A glutamine in a surface loop, its amide able to both donate and accept hydrogen bonds, lay beside a patch of aromatic and small nonpolar side chains at this site. The target was a bacterial molybdopterin synthase sulfur carrier subunit, and the binder was a nanobody (VHH). All structures and binding effects here were computational predictions, with no experimental measurement behind them.

Target sequence: MSVHVKYFASLRETIGRSSDEISITGPATVEQIWQQTTSGMQRPERVLVAINQEYADFAQVVNDGDEVAFFPPVTGG

Starting nanobody: QVQLVESGGGLVQAGGSLRLSCAASGLTDIIARRGWFRQAPGKEREFVAAINIFGTTDYADSVKGRFTISRDNSKNTQYLQMNSLKPEDTAVYYCAADPGFHGREESEYAYWGQGTQVTVSS

The predicted pose of the binder on its target:
Amino acid sequence: MSVHVKYFASLRETIGRSSDEISITGPATVEQIWQQTTSGMQRPERVLVAINQEYADFAQVVNDGDEVAFFPPVTGG
Amino acid sequence: QVQLVESGGGLVQAGGSLRLSCAASGLTDIIARRGWFRQAPGKEREFVAAINIFGTTDYADSVKGRFTISRDNSKNTQYLQMNSLKPEDTAVYYCAADPGFHGREESEYAYWGQGTQVTVSS
Repeated sequence: MSVHVKYFASLRETIGRSSDEISITGPATVEQIWQQTTSGMQRPERVLVAINQEYADFAQVVNDGDEVAFFPPVTGG
Repeated sequence: QVQLVESGGGLVQAGGSLRLSCAASGLTDIIARRGWFRQAPGKEREFVAAINIFGTTDYADSVKGRFTISRDNSKNTQYLQMNSLKPEDTAVYYCAADPGFHGREESEYAYWGQGTQVTVSS
């Protein structure tokens, strides 16, 4: 299963890159994707997530070919 | 707080071009969606174009192929390139922004500019 991961705004600086392409076996939640791609980095409380350009939460299951985007809130830091 | 300021409006002959700009201040570097609306005299304000943080664009049918929306996140600015202008494009143009990704409803947009007049003469 392949998943495209993107990081926006200040998260790109925090993570140190703008994207990842990952392979996973079986179902995974957004939280599990975060843990794998960030090597378990502590999640900032205000990180938002979108799956395929729709807001989602960290408990949602990610499917093959999905684009998962992480970014800070639009108006705050 | 968040402020949006339009510029670039004016008077132009039919068939001409204008480029509108909308500078944002008080925002983070990322607004998920930037949009343009317009209001002609005696009419309701209507959707013109939008572009989201992923680069996905949406255009009203009446402007598709003639108008191009873009954004420069490094300058917190969005643009509307208007080509092949017609008298029916005469309106006050408003820039807008919100945290959503899709949709054309003005009620979804959280932030608005003051408007800039565009007048297209025949």

Residues were numbered sequentially along each chain, without an antibody numbering scheme. Every change was made in the binder and compared with the parent sequence, the best design up to that point.

## Trial 1: Leu27Met

Leu27Met, in CDR1, was expected to reduce affinity. Leucine had made no steady contact, whereas methionine lay against Thr75 and Gly76 in the target's C-terminal tail. That added contact did not explain the loss, and the parent sequence stayed.

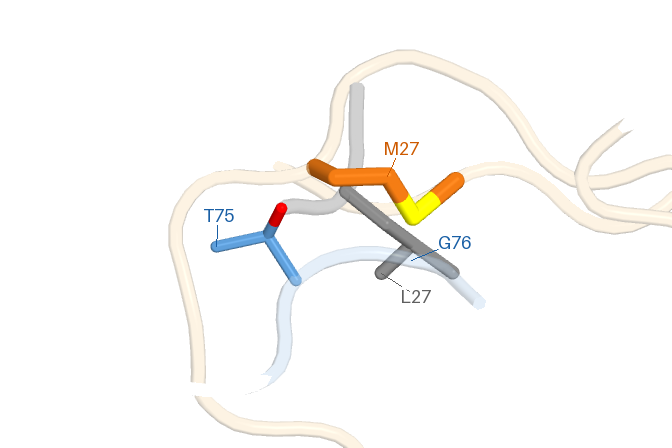
Leu27Met near target Thr75 and Gly76, with the old binder laid onto the new pose, the old side chain gray, the new one orange and target residues blue. In every panel, a dashed line is a polar contact in that particular model; only those that persist from model to model count as bonds in the text.

## Trial 2: Phe101His

The Phe101His variant, altered in CDR3, was expected to be a much weaker binder and was dropped. Phenylalanine had packed against target Ala50, Gln53, Glu54, Tyr55 and Phe71; with histidine, the binder could not be placed reliably. A smaller, polar ring probably suited this largely nonpolar seat poorly.

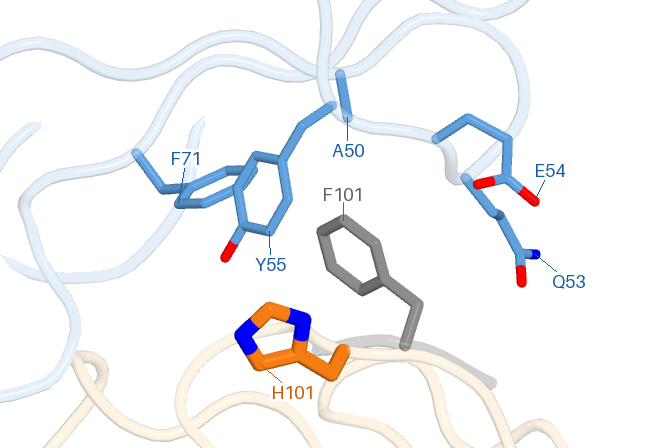
Phe101His laid onto the earlier pose, with target Ala50, Gln53, Glu54, Tyr55 and Phe71.

## Trial 3: Thr56His

In CDR2, Thr56His was expected to reduce affinity sharply and was not kept. Threonine had hydrogen-bonded to target Gln53, and the variant had no dependable pose. Histidine can also form hydrogen bonds, but its bulkier ring may not have fitted where the short hydroxyl side chain did.

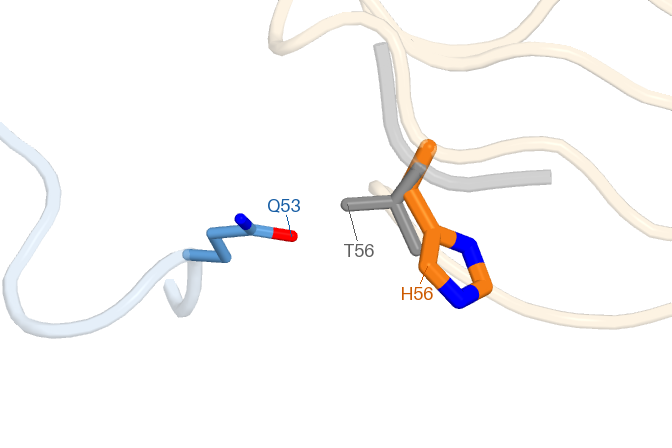
Thr56His beside target Gln53.

## Trial 4: Pro99Gln

Pro99Gln, in CDR3, was expected to leave affinity about the same, so the parent sequence stood. Both residues packed on target Val74 and hydrogen-bonded to target Tyr55 through their own backbone, a bond that needs no particular side chain. New hydrogen bonds from binder Gly26 and Thr28 to target Gly77 and Thr75, respectively, brought no evident benefit.

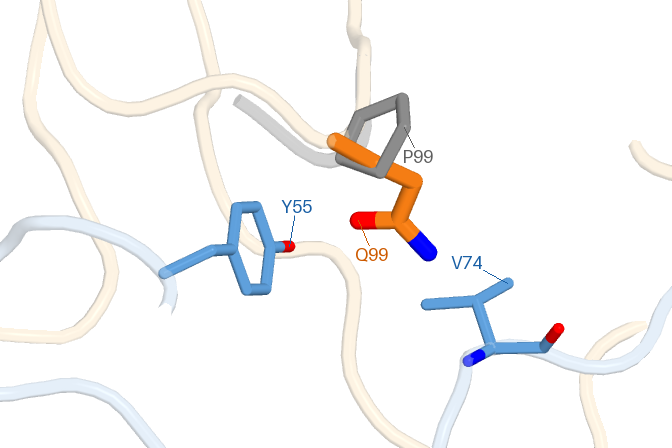
Pro99Gln with target Tyr55 and Val74.

## Trial 5: Phe54Asn

With Phe54Asn in CDR2, the nanobody was expected to be a far weaker binder, and the change was discarded. The ring had covered target Phe8, Gln53 and Ala69. Asparagine left the binding mode uncertain, plausibly because a small amide could not replace that broad hydrophobic face.

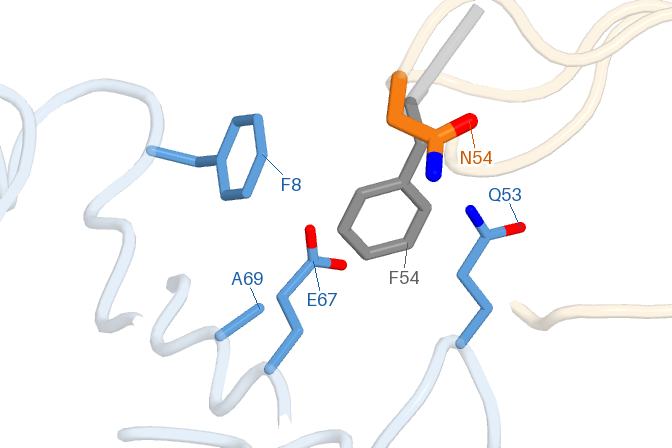
Phe54Asn laid onto the earlier pose, with target Phe8, Gln53, Glu67 and Ala69.

## Trial 6: His102Ser

The CDR3 change His102Ser was expected to reduce affinity and was set aside. Histidine had rested on target Gln53 and hydrogen-bonded to its backbone. No trustworthy pose emerged with serine, which was perhaps too short to reach the same partner.

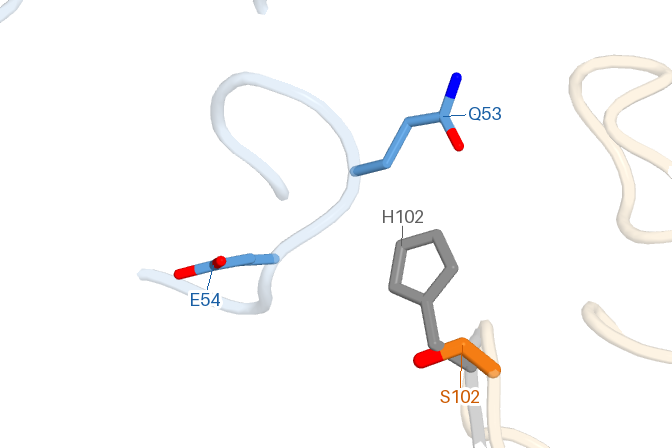
His102Ser near target Gln53 and Glu54.

## Trial 7: Phe54Pro

Phe54Pro was expected to reduce affinity greatly, leaving the parent sequence in place. The packing on target Phe8, Gln53 and Ala69 again gave way to an unresolved pose. Proline is nonpolar, but it probably lacked the ring's reach and may also have strained CDR2.

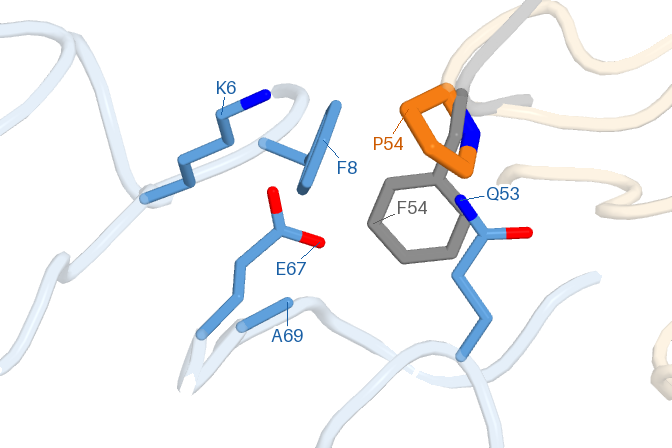
Phe54Pro laid onto the earlier pose, with target Lys6, Phe8, Gln53, Glu67 and Ala69.

## Trial 8: Phe54Leu and Gly100Val

Together, Phe54Leu and Gly100Val were expected to give a much weaker binder, and neither was kept. The complex could not be modelled with confidence. Leucine removed the aromatic face next to target Phe8, while valine added bulk in CDR3 where glycine had only grazed target Tyr55. Either could have been responsible.

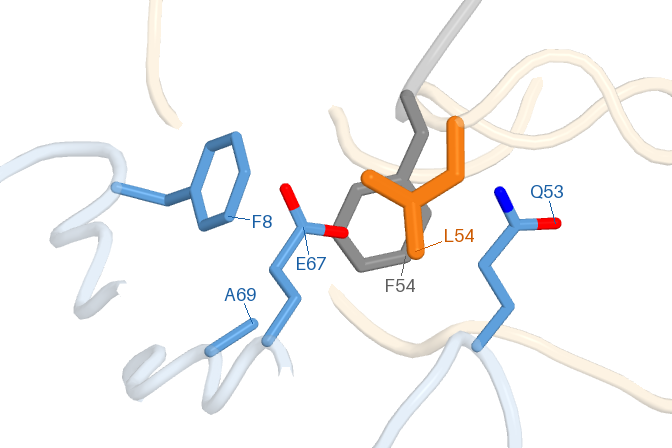
Phe54Leu with target Phe8, Gln53, Glu67 and Ala69.

## Trial 9: Ile30Ala and Ile31Val

The CDR1 pair Ile30Ala and Ile31Val was expected to enhance affinity, and this variant became the parent sequence. Ala30 gave up isoleucine's contact with target Ala9, while Val31 kept target Val74 and added Pro72. The pose shifted, bringing binder Ala32 onto Val74 and ending the packing of binder His102 on target Gln53. Smaller side chains may have let CDR1 settle better, although neither change was tested alone.

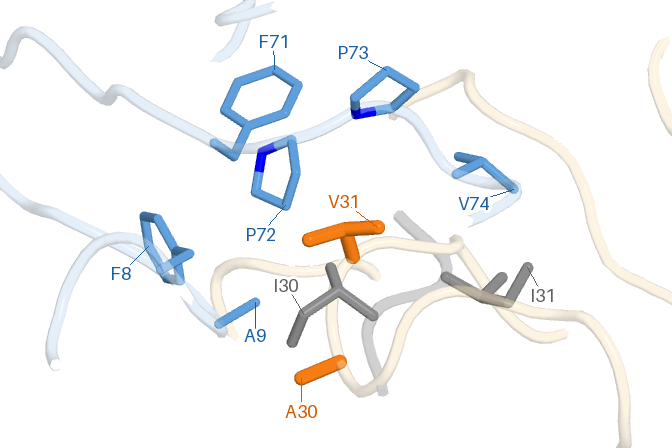
Ile30Ala and Ile31Val with target Phe8, Ala9, Phe71, Pro72, Pro73 and Val74.

## Trial 10: Asn52Ile

Asn52Ile, in CDR2, was expected to reduce affinity severely and went no further. Asparagine had hydrogen-bonded to target Gln53 at the start, though it only brushed it in this parent. Isoleucine yielded no convincing pose. So light a contact hardly explained the loss; a branched, nonpolar group may have crowded the glutamine or disturbed the loop.

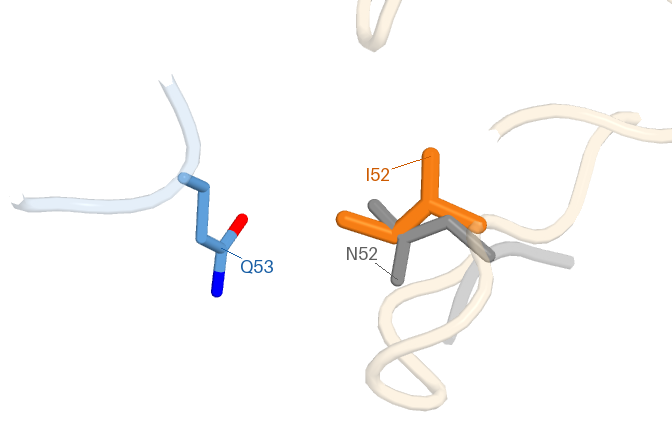
Asn52Ile beside target Gln53.

## Trial 11: Phe101His

Tried on the new parent sequence, Phe101His was again expected to produce a far weaker binder and was rejected. Phenylalanine had still been seated on target Ala50, Gln53, Glu54, Tyr55 and Phe71, and histidine again left the placement in doubt. The apparent need for a nonpolar ring had outlasted the shift in pose.

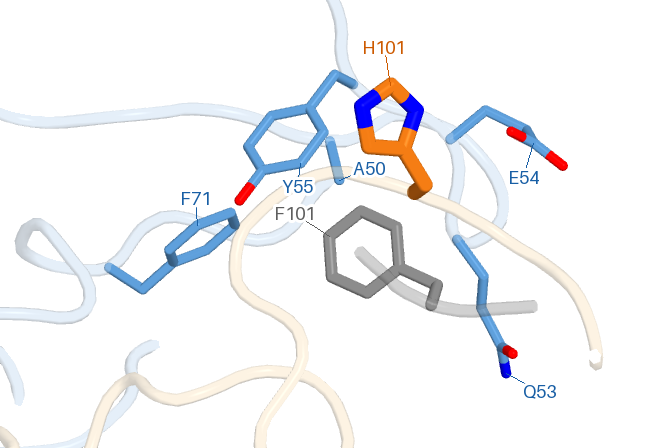
Phe101His laid onto the earlier pose, among target Ala50, Gln53, Glu54, Tyr55 and Phe71.

## Trial 12: Pro99Leu

The Pro99Leu variant was expected to be a weaker binder and was not carried forward. Leucine preserved the backbone bond to target Tyr55 and the packing on target Val74. Elsewhere, binder Ala30 and Phe54 gained target Pro72 and Phe71, respectively, but binder Val31 lost Pro72, and both it and Ala32 lost Val74. Since glutamine had been tolerated in the earlier parent, the cost probably lay in this rearrangement of CDR1 more than in losing proline itself.

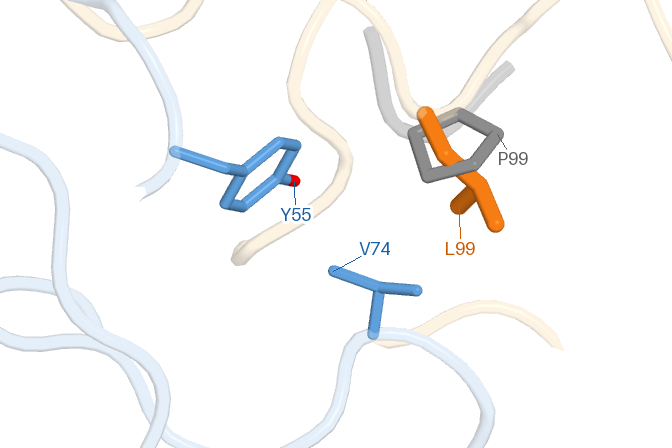
Pro99Leu with target Tyr55 and Val74.

## Trial 13: Leu27Met and Thr28Ser

Combining Leu27Met with Thr28Ser in CDR1 was expected to reduce affinity substantially, so the parent sequence remained. Residue 27 scarcely met target Val74 in either form. Thr28 had packed on target Pro72 and Val74 and hydrogen-bonded to the backbone of Pro73, Val74 and Gly76; serine kept only the Val74 packing and a backbone-to-backbone bond with it. Binder Val31 and Ala32 also lost contacts, though Phe54 reached target Glu67. Threonine's methyl group may have helped orient its hydroxyl, but that change was not isolated.

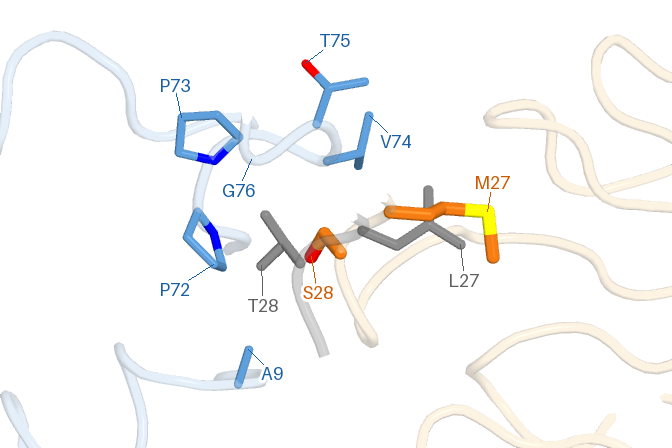
Leu27Met and Thr28Ser with target Ala9, Pro72, Pro73, Val74, Thr75 and Gly76.

## Trial 14: Ile53Met

Ile53Met, in CDR2, was expected to make a stronger binder and entered the parent sequence. Both side chains packed on target Phe8 and Phe71, and binder Ala32 lost target Val74, so the contacts alone did not explain the gain. Flexible, unbranched methionine may have fitted the two rings more closely.

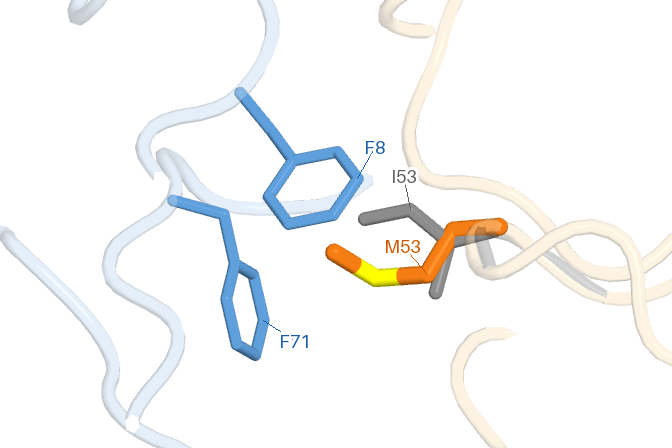
Ile53Met with target Phe8 and Phe71.

## Trial 15: Leu27Phe and Ala30Ile

Leu27Phe with Ala30Ile was expected to reduce affinity, and the pair was dropped. Phe27 packed on target Val74, which leucine had barely reached, while residue 30 touched target Ala9 before and after. Binder Val2, Thr28 and Asp29 gained contacts with target Gly76, Thr75 and Ser10, respectively, but Thr28 lost its hydrogen bonds to the backbone of Pro73 and Val74. The combined bulk may have pushed CDR1 out of register.

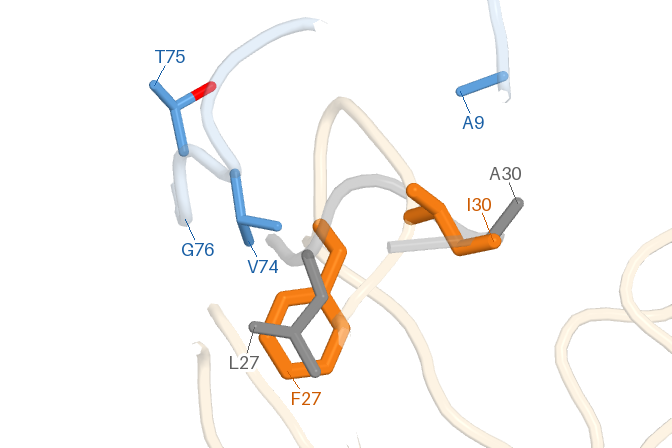
Leu27Phe and Ala30Ile with target Ala9, Val74, Thr75 and Gly76.

## Trial 16: Leu27Met

On this parent sequence, Leu27Met alone was expected to enhance affinity, and it was adopted. Leucine had only skimmed target Val74 and Thr75; methionine packed on Val74, and binder Ala32 returned to it. Binder Ala30 left target Ala9, and Thr28 lost side-chain bonds to the target backbone but kept its backbone-to-backbone bond with Val74. In trial 1, methionine had lain farther along the tail, so its value seemed to depend on the pose set by the intervening changes.

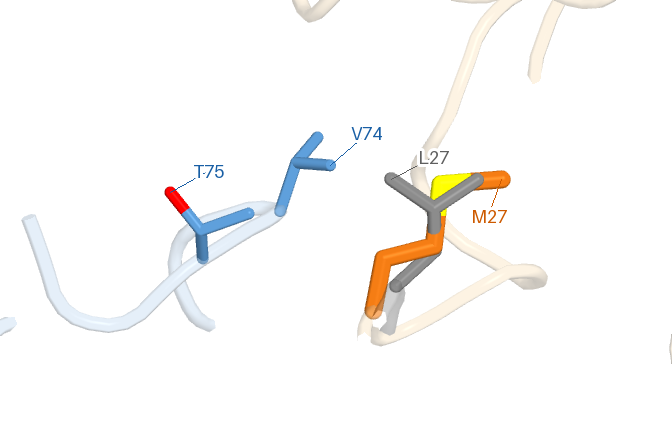
Leu27Met near target Val74 and Thr75.

## Trial 17: Val31Met

Val31Met was expected to yield a much weaker binder and was not retained. Valine had packed on target Phe71 and Val74, whereas methionine hardly touched Val74, and binder Ala32 lost it too. A new salt bridge from binder Asp29 to target Arg12 did not compensate. The longer side chain probably did not fit the space that valine filled.

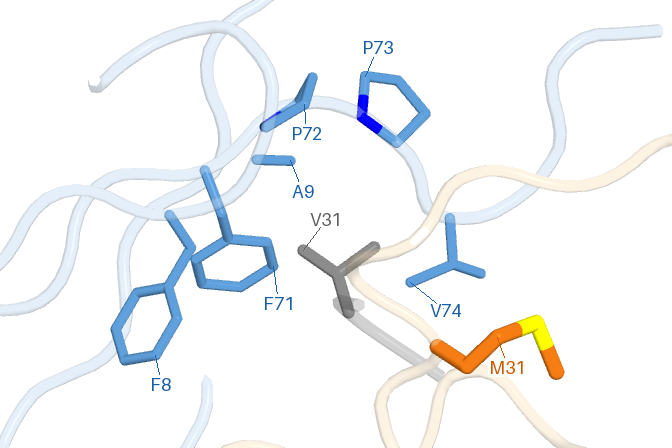
Val31Met with target Phe8, Ala9, Phe71, Pro72, Pro73 and Val74.

## Trial 18: Met53Phe

Met53Phe was expected to reduce affinity steeply, and the parent sequence was kept. Phenylalanine still packed on target Phe8 and Phe71, but the pose moved. Binder His102 gained packing on target Gln53, while binder Met27 and Thr28 lost target Val74, including the backbone bond. The rigid ring may have levered CDR1 away from the tail.

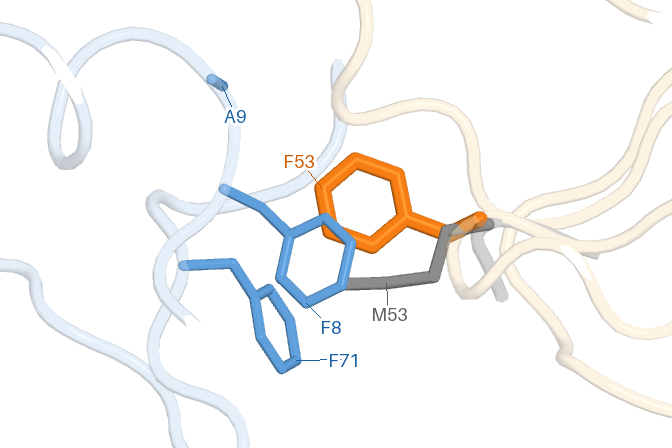
Met53Phe with target Phe8, Ala9 and Phe71.

## What the target favored

The best design came from trial 16 and carried Leu27Met, Ile30Ala, Ile31Val and Ile53Met. It was expected to be a much stronger binder than the starting nanobody, and its interface was modelled with confidence.

Final nanobody: QVQLVESGGGLVQAGGSLRLSCAASGMTDAVARRGWFRQAPGKEREFVAAINMFGTTDYADSVKGRFTISRDNSKNTQYLQMNSLKPEDTAVYYCAADPGFHGREESEYAYWGQGTQVTVSS

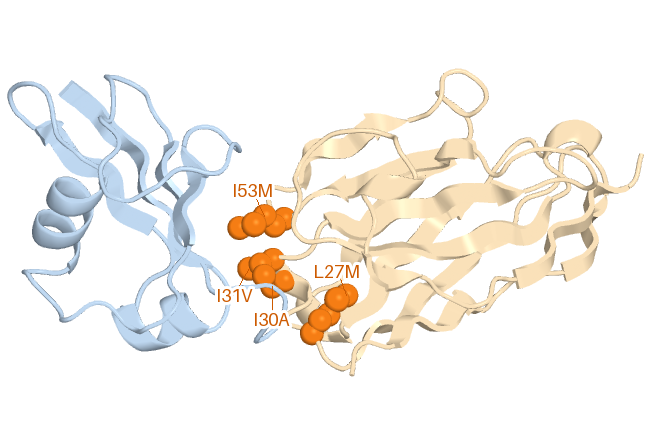
The final complex, with the target pale blue, the binder pale orange and side chains that differ from the start as orange spheres.

The predictions favored a hydrophobic core of binder Phe54 on target Phe8 and Ala69, binder Phe101 against target Ala50, Tyr55 and Phe71, and flexible binder Met53 on target Phe8 and Phe71. Around target Gln53 they favored the polar binder residues Asn52, Thr56 and His102, each hydrogen-bonded to it, with His102 also bonded to target Glu54.

Target Val74 was best met by binder Met27, Thr28, Val31 and Ala32, with a small Ala30 alongside and Thr28 pairing backbone to backbone. Binder Pro99 also touched Val74 and bonded to target Tyr55, while binder Tyr111 rested on target Thr75.

The predictions argued against replacing either core phenylalanine, swapping the polar partners of Gln53, or placing a long side chain at binder position 31 or an aromatic ring at 53. New peripheral contacts did not make up for loosening CDR1 from target Val74.